The target was a DUF1829 domain-containing protein, with this sequence: MLAVNDLFYLASPMVSSLFLEDVVAWLDENGIRYTPNVKFTGKSGYDHLFDFVIPKSKKRPERILQAINRPSRDEAGATAFAWIDTREVRASDSRAYALPNDSERLVSSSVMDALNSYEVYPILWSKRQEAVEELVV

The starting design was a 66-residue minibinder: STPAEDKRLNAALGLFFLEYKDMLDKTGESPAEVRRKILALIEEKLPPAAAALGRAIFRRHFGDPN

The two are predicted to dock like this:
Amino acid sequence: MLAVNDLFYLASPMVSSLFLEDVVAWLDENGIRYTPNVKFTGKSGYDHLFDFVIPKSKKRPERILQAINRPSRDEAGATAFAWIDTREVRASDSRAYALPNDSERLVSSSVMDALNSYEVYPILWSKRQEAVEELVV
Amino acid sequence: STPAEDKRLNAALGLFFLEYKDMLDKTGESPAEVRRKILALIEEKLPPAAAALGRAIFRRHFGDPN
């Protein structure tokens, strides 16, 4: 019989994946259209995998959205590079967003500044409803 | 290159990009001086082939050090 500790170990990997599920549920609940798991080959020739691409509409440009479950300087840097390398091969008005998860810990100003400095606009998970109008069209 | 090597290079370039902005904001040095220092760090921290590629990518995005 699996002990409670064994179930806890299973929940730990599910907690890591639960954030993406929460983001998907949130996108769906608000009628935000997206294509999941989109790959673009950047200017460097390297492929970059993005969690969600919200297609261009008559009113809004293409929007690329990355979930960051454990925000850190390393994650912000990797996201920024992926965006800078990819934006060279996308429409000039394409925009990038990050969704850093601040439900368990505050996201440091260093992480927020890093994302903003390379025009990856952060949407704190706790404040996600403020961004719905930007993403829904 | 391999997917693991690509991931390591991407992470390293992200950190160099962040360091570039940090140095511009915090040191008062000219952009050209900062670019020279970052290019030197790329050369120091990466194996020769990766450093050559990383320096080329950095220059494409931010310009030469002169």
């Amino acid at each position: 019989m699996l002990a409670v500790n064994d179930l806890f170990y299973l929940a730990s990997p599910m907690v890591s994946s639960l954030f993406l599920e929460d983001v998907v549920a949130w996108l769906d609940e608000n009628g935000i259209r997206y294509t999941p798991n989109v790959k673009f080959t950047g200017k460097s020739g390297y492929d970059h995998l993005f969690d969600f691409v919200i297609p261009k509409s008559k009113k809004r440009p293409e929007r690329i959205l990355q979930a960051i479950n454990r925000p850190s300087r390393d994650e912000a840097g990797a996201t920024a590079f992926a965006w800078i390398d990819t934006r060279e091969v996308r429409a000039s008005d394409s925009r990038a967003y990050a969704l850093p998860n601040d439900s368990e810990r505050l996201v440091s100003s260093s992480v927020m500044d890093a994302l903003n400095s390379y025009e990856v606009y952060p949407i704190l998970w706790s404040k996600r409803q403020e961004a719905v109008e930007e993403l829904v069209v | 290159s391999t997917p693991a090597e690509d991931k390591r290079l991407n992470a390293a370039l992200g950190l160099f990009f962040l360091e570039y902005k940090d140095m511009l904001d915090k040191t008062g040095e000219s952009p050209a001086e900062v670019r020279r220092k970052i290019l030197a760090l790329i050369e120091e921290k990466l194996p020769p082939a990766a450093a050559a590629l990383g320096r080329a990518i950095f220059r494409r995005h931010f310009g030469d050090p002169n």

The site on the target was largely helical. One stretch supplied Arg73, Asp74, Glu75, Gly77, Ala78, Phe81, Ile84, Asp85 and Glu88, and another supplied Ala114, Ser117 and Tyr118. Tyr46 on a strand and Lys43 and Ser44 in a loop completed the surface. All structures and binding outcomes described here were predicted, with no affinity measurements behind them. Each round mutated the best design so far, called the baseline.

The first round made Arg60Asp in the binder's third helix. The starting design could not be placed reliably on the target, so Arg60 had no assignable contacts. The modelled interface improved, and the variant became the baseline. Asp60 lay against target Lys43 and formed a salt bridge with it, suggesting that it helped to remove a positive charge from beside that lysine.

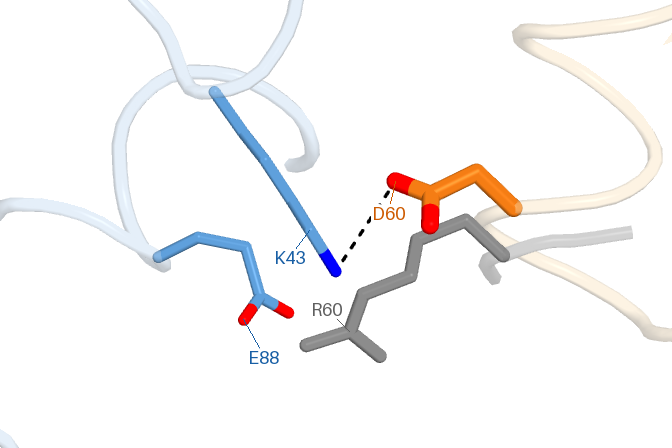
Arg60Asp is shown with the old side chain in gray, the new one in orange, and target Lys43 and Glu88 in blue. In every panel, a dashed line is a polar contact in that particular model; the description keeps to bonds found in a majority of the models.

Round two paired Phe17Tyr with Leu18His in the first helix. Phe17 had rested against target Phe81, Ile84 and Tyr118, with a backbone hydrogen bond to Tyr118, while Leu18 had touched target Arg73, Gly77, Ala114 and Tyr118. The pair underperformed severely in silico and was dropped. No dependable pose remained. Both mutations brought polar groups into a largely nonpolar contact, a plausible cost, although their effects could not be separated.

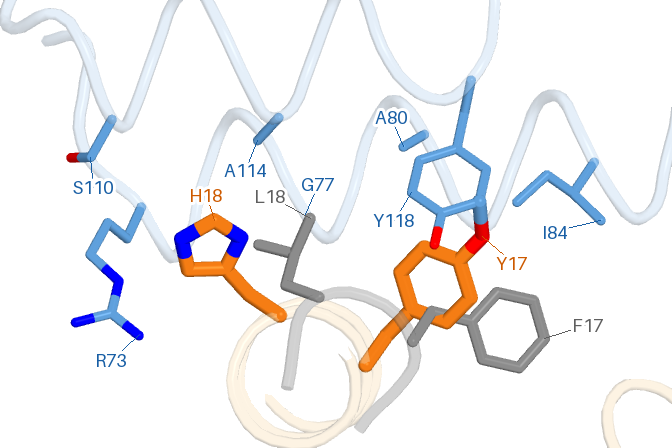
Phe17Tyr and Leu18His appear with target residues including Arg73, Gly77, Ile84, Ala114 and Tyr118.

Leu9Phe and Leu13Met came together in round three, also in the first helix. Leu9 had made no consistent contact, and Leu13 had leaned on target Phe81. The modelled interaction got much stronger, and both mutations were carried forward. Phe9 reached target Tyr46, Met13 stayed against Phe81, and binder Asp6 went from packing against Tyr46 to hydrogen bonding with it. The gain may have come from the new aromatic contact, a better fit of the flexible methionine, or both.

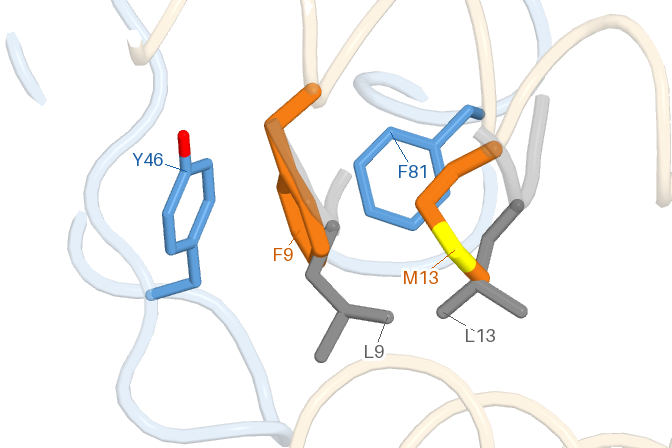
Leu9Phe and Leu13Met are drawn beside target Tyr46 and Phe81.

Round four tested His61Glu in the third helix, where the histidine had touched target Lys43, Ile84 and Asp85 and hydrogen bonded to Asp85. The modelled interface deteriorated sharply, so His61 stayed. Glu61 kept the Ile84 contact and formed a salt bridge with target Arg87, but it lost the bond to Asp85 and sat near the like charge of target Glu88. This acidic neighborhood probably cost a carboxylate more than the salt bridge repaid.

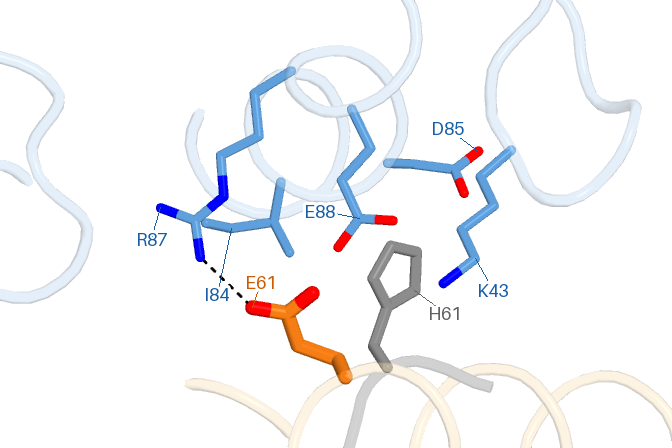
His61Glu is shown among target Lys43, Ile84, Asp85, Arg87 and Glu88.

In round five, Asp6Glu lengthened the first-helix side chain that hydrogen bonded to target Tyr46. Predicted binding was essentially unchanged, and the baseline kept Asp6. Glu6 only grazed Tyr46, which suggested that this hydrogen bond contributed little.

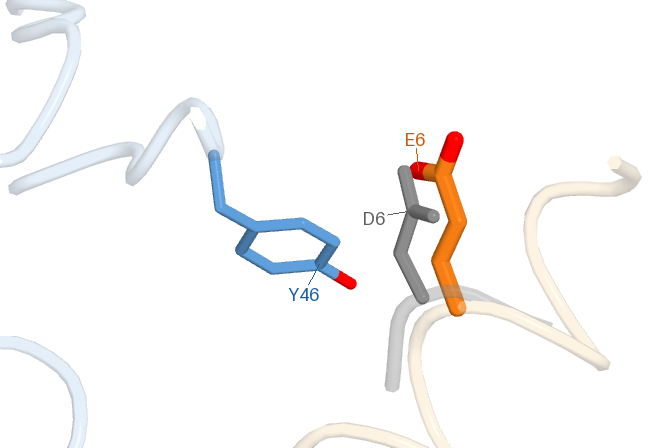
Asp6Glu is drawn next to target Tyr46.

Round six combined Met13Asp and Gly14Trp in the first helix. Met13 had lain against target Phe81, and Gly14 had just brushed target Gly77, Ala78 and Phe81. The combination was expected to reduce affinity greatly and was discarded. The binder could no longer be positioned with confidence. A charge against an aromatic ring and a bulky indole where glycine had left little room were both plausible causes, but neither was tested alone.

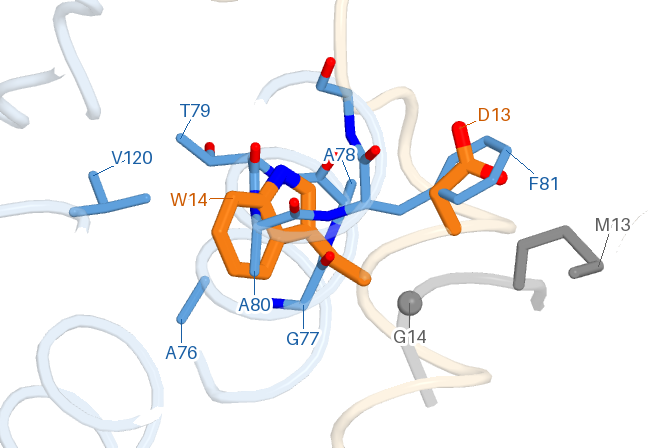
Met13Asp and Gly14Trp are laid onto the earlier design's pose, near target residues including Gly77, Ala78 and Phe81.

Round seven made Leu18Phe, replacing the leucine that met target Arg73, Gly77, Ala114 and Tyr118. The modelled interaction got weaker, and the leucine was retained. Phe18 kept those partners and added target Ala80, but binder Asp22 lost its salt bridge to Arg73 and binder Phe62 lost contact with Tyr118. The larger ring seemed to fit only at its neighbors' expense.

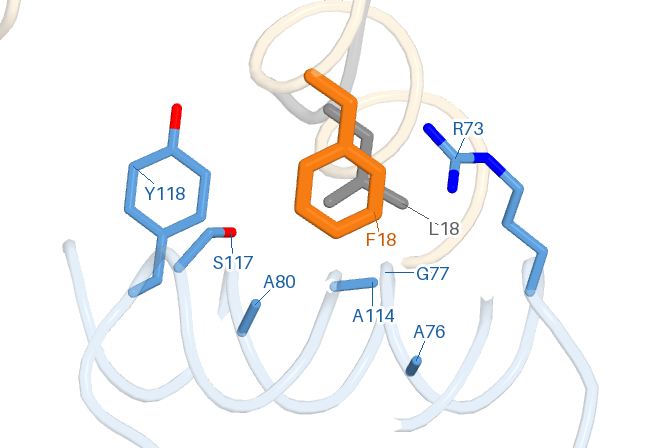
Leu18Phe appears with target residues including Arg73, Gly77, Ala80, Ala114 and Tyr118.

In round eight, Leu18Val put a smaller side chain among the same target residues. It underperformed the baseline in silico and was set aside. Val18 reached only Arg73. Binder Asn10 gained a hydrogen bond to target His48, while those from binder Asp6 to target Tyr46 and binder His61 to target Asp85 disappeared. Valine was probably too short to fill the space that leucine had occupied.

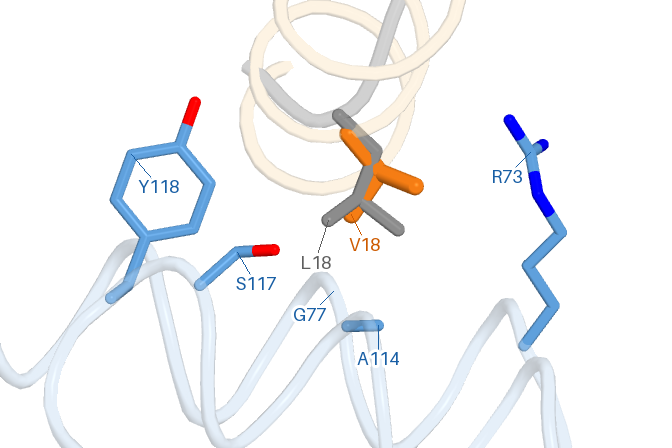
Leu18Val is shown with target Arg73, Gly77, Ala114, Ser117 and Tyr118.

Round nine introduced Asp6Gln, removing the charge from the residue hydrogen bonded to target Tyr46. The mutation was expected to reduce affinity and was not kept. Gln6 lay against Tyr46 and hydrogen bonded to the backbone of target Asp47, and binder Asn10 bonded to target His48. Farther away, binder His61 left target Asp85 for Glu88. Since glutamate had been tolerated at position 6, the lost charge or the rearrangement at His61 was a likelier cause than the added length.

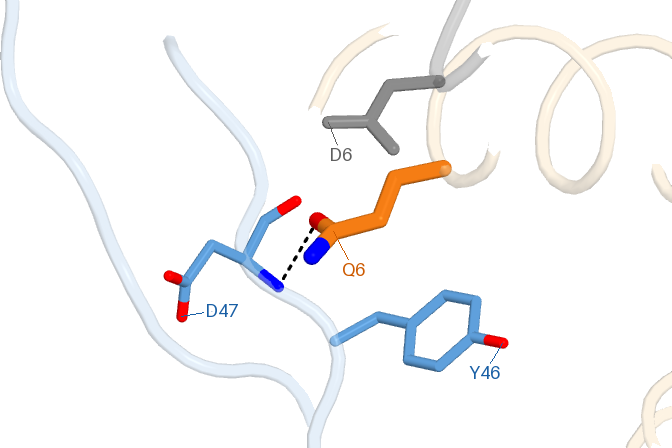
Asp6Gln is drawn beside target Tyr46 and Asp47.

His61Tyr, in round ten, enlarged the ring that touched target Lys43 and Ile84 and hydrogen bonded to target Asp85. The modelled interaction became much weaker, leaving the baseline as it was. Tyr61 still bonded to Asp85, added a hydrogen bond to the Ile84 backbone and reached target Glu88, although neither it nor binder Asp60 now packed against Lys43. These contacts did not readily explain so large a loss.

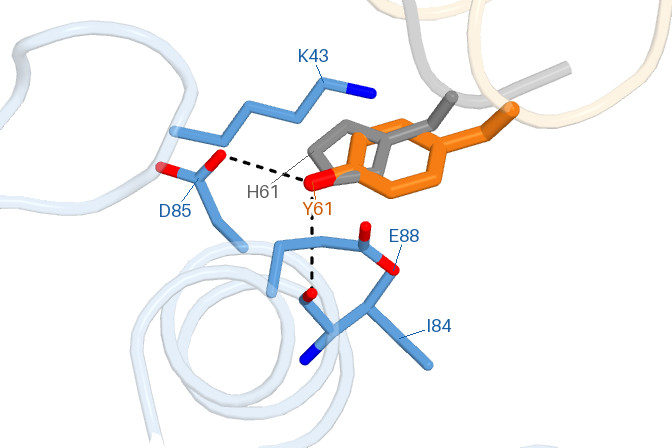
His61Tyr appears with target Lys43, Ile84, Asp85 and Glu88.

Round eleven tried Leu18Arg at the binder's contact with target Arg73, Gly77, Ala114 and Tyr118. The modelled interface deteriorated greatly, and Leu18 remained. Arg18 gave up the leucine's packing and placed its positive charge near Arg73. Binder Asp22 lost its salt bridge to that arginine, and binder Phe17 and Phe62 no longer packed against Tyr118. Repulsion and lost nonpolar contact apparently outweighed gains elsewhere, including a salt bridge from binder Lys7 to target Glu75.

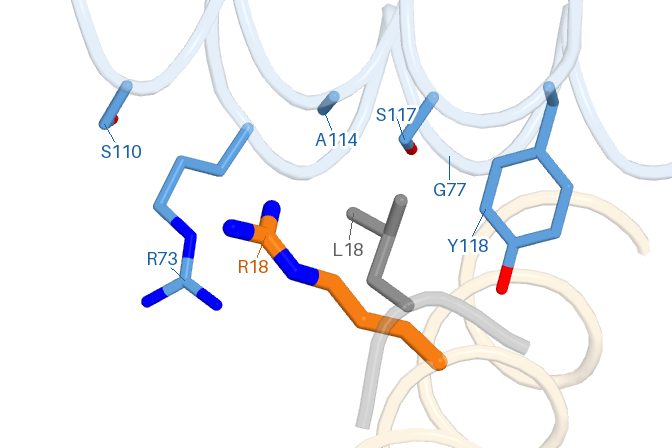
Leu18Arg is shown among target residues including Arg73, Gly77, Ala114 and Tyr118.

Round twelve joined Asn10Tyr in the first helix to His61Tyr in the third. Asn10 had touched target Phe81, and His61 had met target Lys43, Ile84 and Asp85. In silico the variant underperformed by a wide margin, and neither mutation was kept. Tyr10 spanned target Tyr46 and Phe81, and Tyr61 bonded to Asp85, but binder Asp6 lost its bond to Tyr46 and packing against Lys43 was lost again. His61Tyr had been very costly alone, so the result said little about Tyr10 except that it offered no rescue.

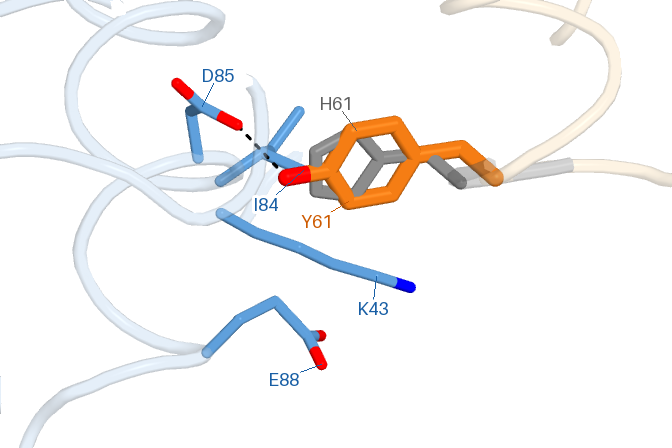
His61Tyr from the double mutant is drawn with target Lys43, Ile84, Asp85 and Glu88.

In round thirteen, Lys21Ile replaced a first-helix lysine that lay along target Tyr118 and hydrogen bonded to the backbone of target Ser117. A large reduction in affinity was predicted, and the lysine stayed. Ile21 preserved the Tyr118 contact but could not donate the hydrogen bond. With no other contacts changing, the lysine's reach and polar tip seemed to be what mattered.

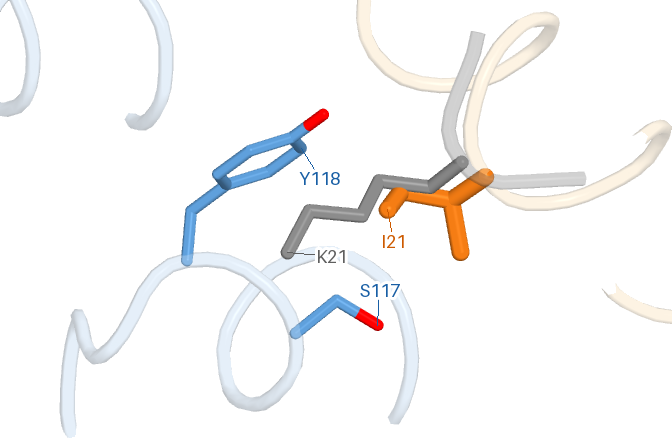
Lys21Ile appears beside target Ser117 and Tyr118.

Round fourteen made Asp60Leu, exchanging the aspartate that touched target Lys43 and formed a salt bridge with it. The modelled interface improved greatly, and Leu60 entered the baseline. The salt bridge was gone, but the leucine nestled against both Lys43 and target Ser44. Much of a lysine side chain is hydrocarbon, and covering this loop was probably worth more than an ion pair that had to compete with water.

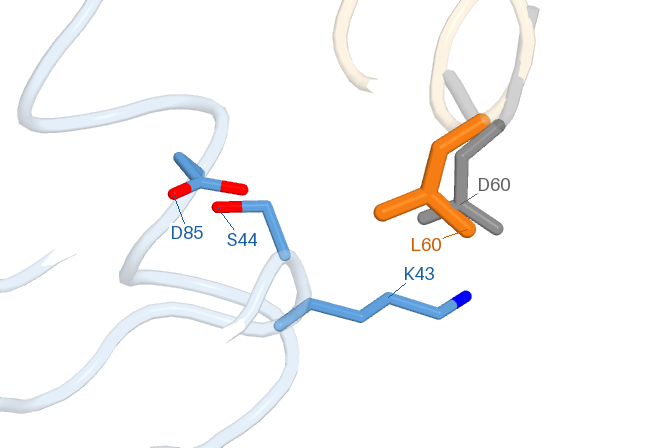
Asp60Leu is shown with target Lys43, Ser44 and Asp85.

Ala11Tyr followed in round fifteen, at a first-helix position that only skimmed target Asp74 and Ala78. The modelled interaction held about level, and the alanine was kept. Tyr11 lay against target Asp74, Glu75 and Ala78 and hydrogen bonded to Glu75, while binder Leu15 lost contact with target Arg73. The gains and the loss may have cancelled.

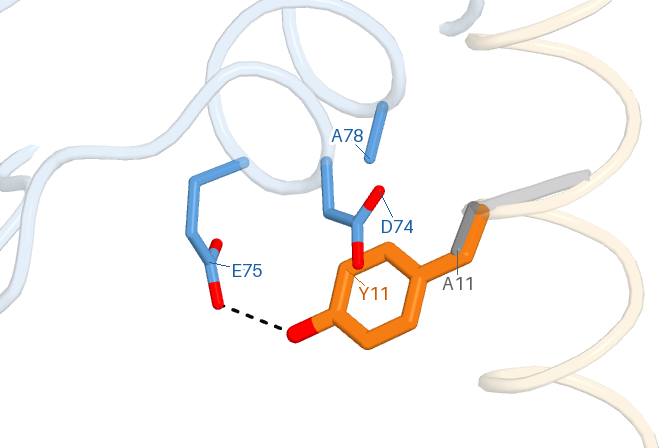
Ala11Tyr is drawn near target Asp74, Glu75 and Ala78.

Round sixteen tested Leu60Arg, putting the starting residue back where leucine touched target Lys43 and Ser44. The modelled interaction got far weaker, so Leu60 was retained. Arg60 still touched Lys43 but brought like charges together and lost Ser44. Binder His61 shifted its packing from target Asp85 to Glu88, and binder Asn10 lost a hydrogen bond it had been making to target Tyr46. The order at position 60, leucine above aspartate above arginine, was consistent with a loop that rewarded nonpolar cover and repelled positive charge.

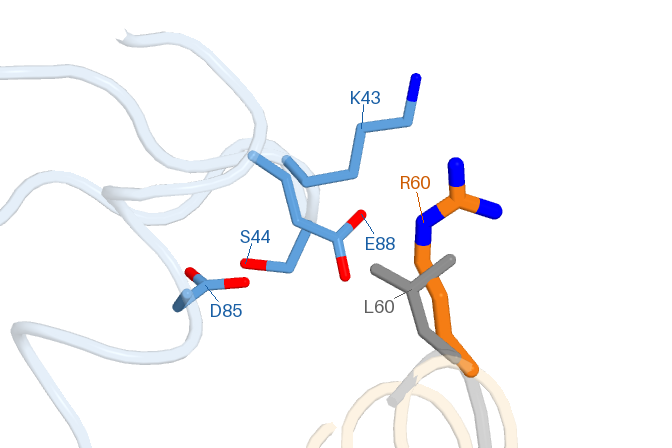
Leu60Arg appears with target Lys43, Ser44, Asp85 and Glu88.

Round seventeen combined Lys7Tyr and Phe17Tyr in the first helix. Lys7 had scarcely reached target Glu75, whereas Phe17 had rested on target Phe81, Ile84 and Tyr118. The pair underperformed in silico and was not adopted. Tyr7 met the target's Ala11, Ser12, Pro13, Glu75 and Ala78 and hydrogen bonded to its Asp74, and Tyr17 kept the phenylalanine's contacts. The pose shifted, however, costing binder Asn10 its bond to target Tyr46 and parting binder Leu15 and Leu18 from target Asp74 and Gly77, respectively. That displacement may explain the result, which could not be assigned to either mutation alone.

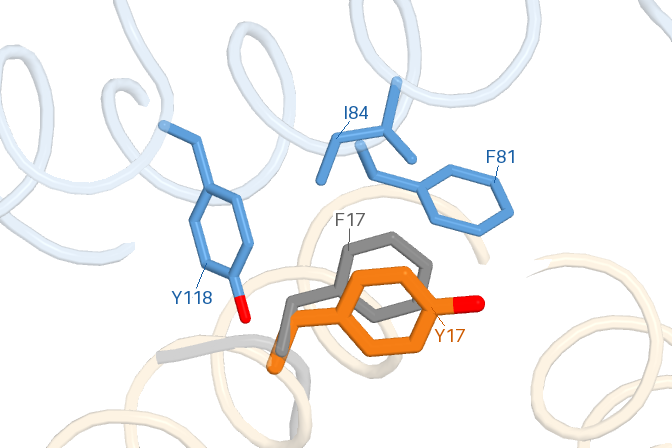
Phe17Tyr is shown with target Phe81, Ile84 and Tyr118, with the old binder laid onto the new pose.

The best design overall was the baseline from round fourteen, which differed from the start by Leu9Phe, Leu13Met and Arg60Leu. It far outperformed the starting design in silico, and its interface was predicted with confidence.

Its sequence was: STPAEDKRFNAAMGLFFLEYKDMLDKTGESPAEVRRKILALIEEKLPPAAAALGRAIFRLHFGDPN

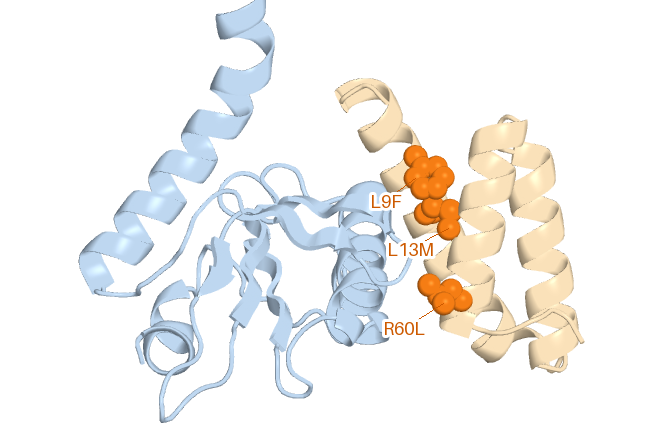
The whole final complex is shown with the target in pale blue, the binder in pale orange, and the side chains changed by Leu9Phe, Leu13Met and Arg60Leu as orange spheres.

Taken together, the predictions favored a binder whose first and third helices covered the target's aromatic residues with well-fitted, mostly nonpolar side chains. Binder Phe9, Asn10, Met13, Phe17 and Ile57 surrounded target Phe81, with Phe9 and Met13 supported as a pair. Binder Phe9, Asn10 and Leu53 met target Tyr46, and binder Phe17, Leu18, Lys21 and Phe62 met target Tyr118. Leucine was the preferred residue at position 18, over both smaller and larger replacements, and at position 60, against the target's Lys43 loop. Among the binder's polar residues, the predictions favored keeping Lys21 for the backbone of target Ser117 and His61 for target Asp85. Binder Asp22 paired with target Arg73, though it was never varied.

The predictions disfavored positive charge at binder positions 18 and 60, glutamate or tyrosine at 61, and glutamine in place of an acid at 6. They also disfavored added polarity at 17 and 18 together, and a charge at 13 combined with bulk at 14. Added contacts from large side chains brought no predicted benefit where they came at the expense of the existing fit in the core of the interface.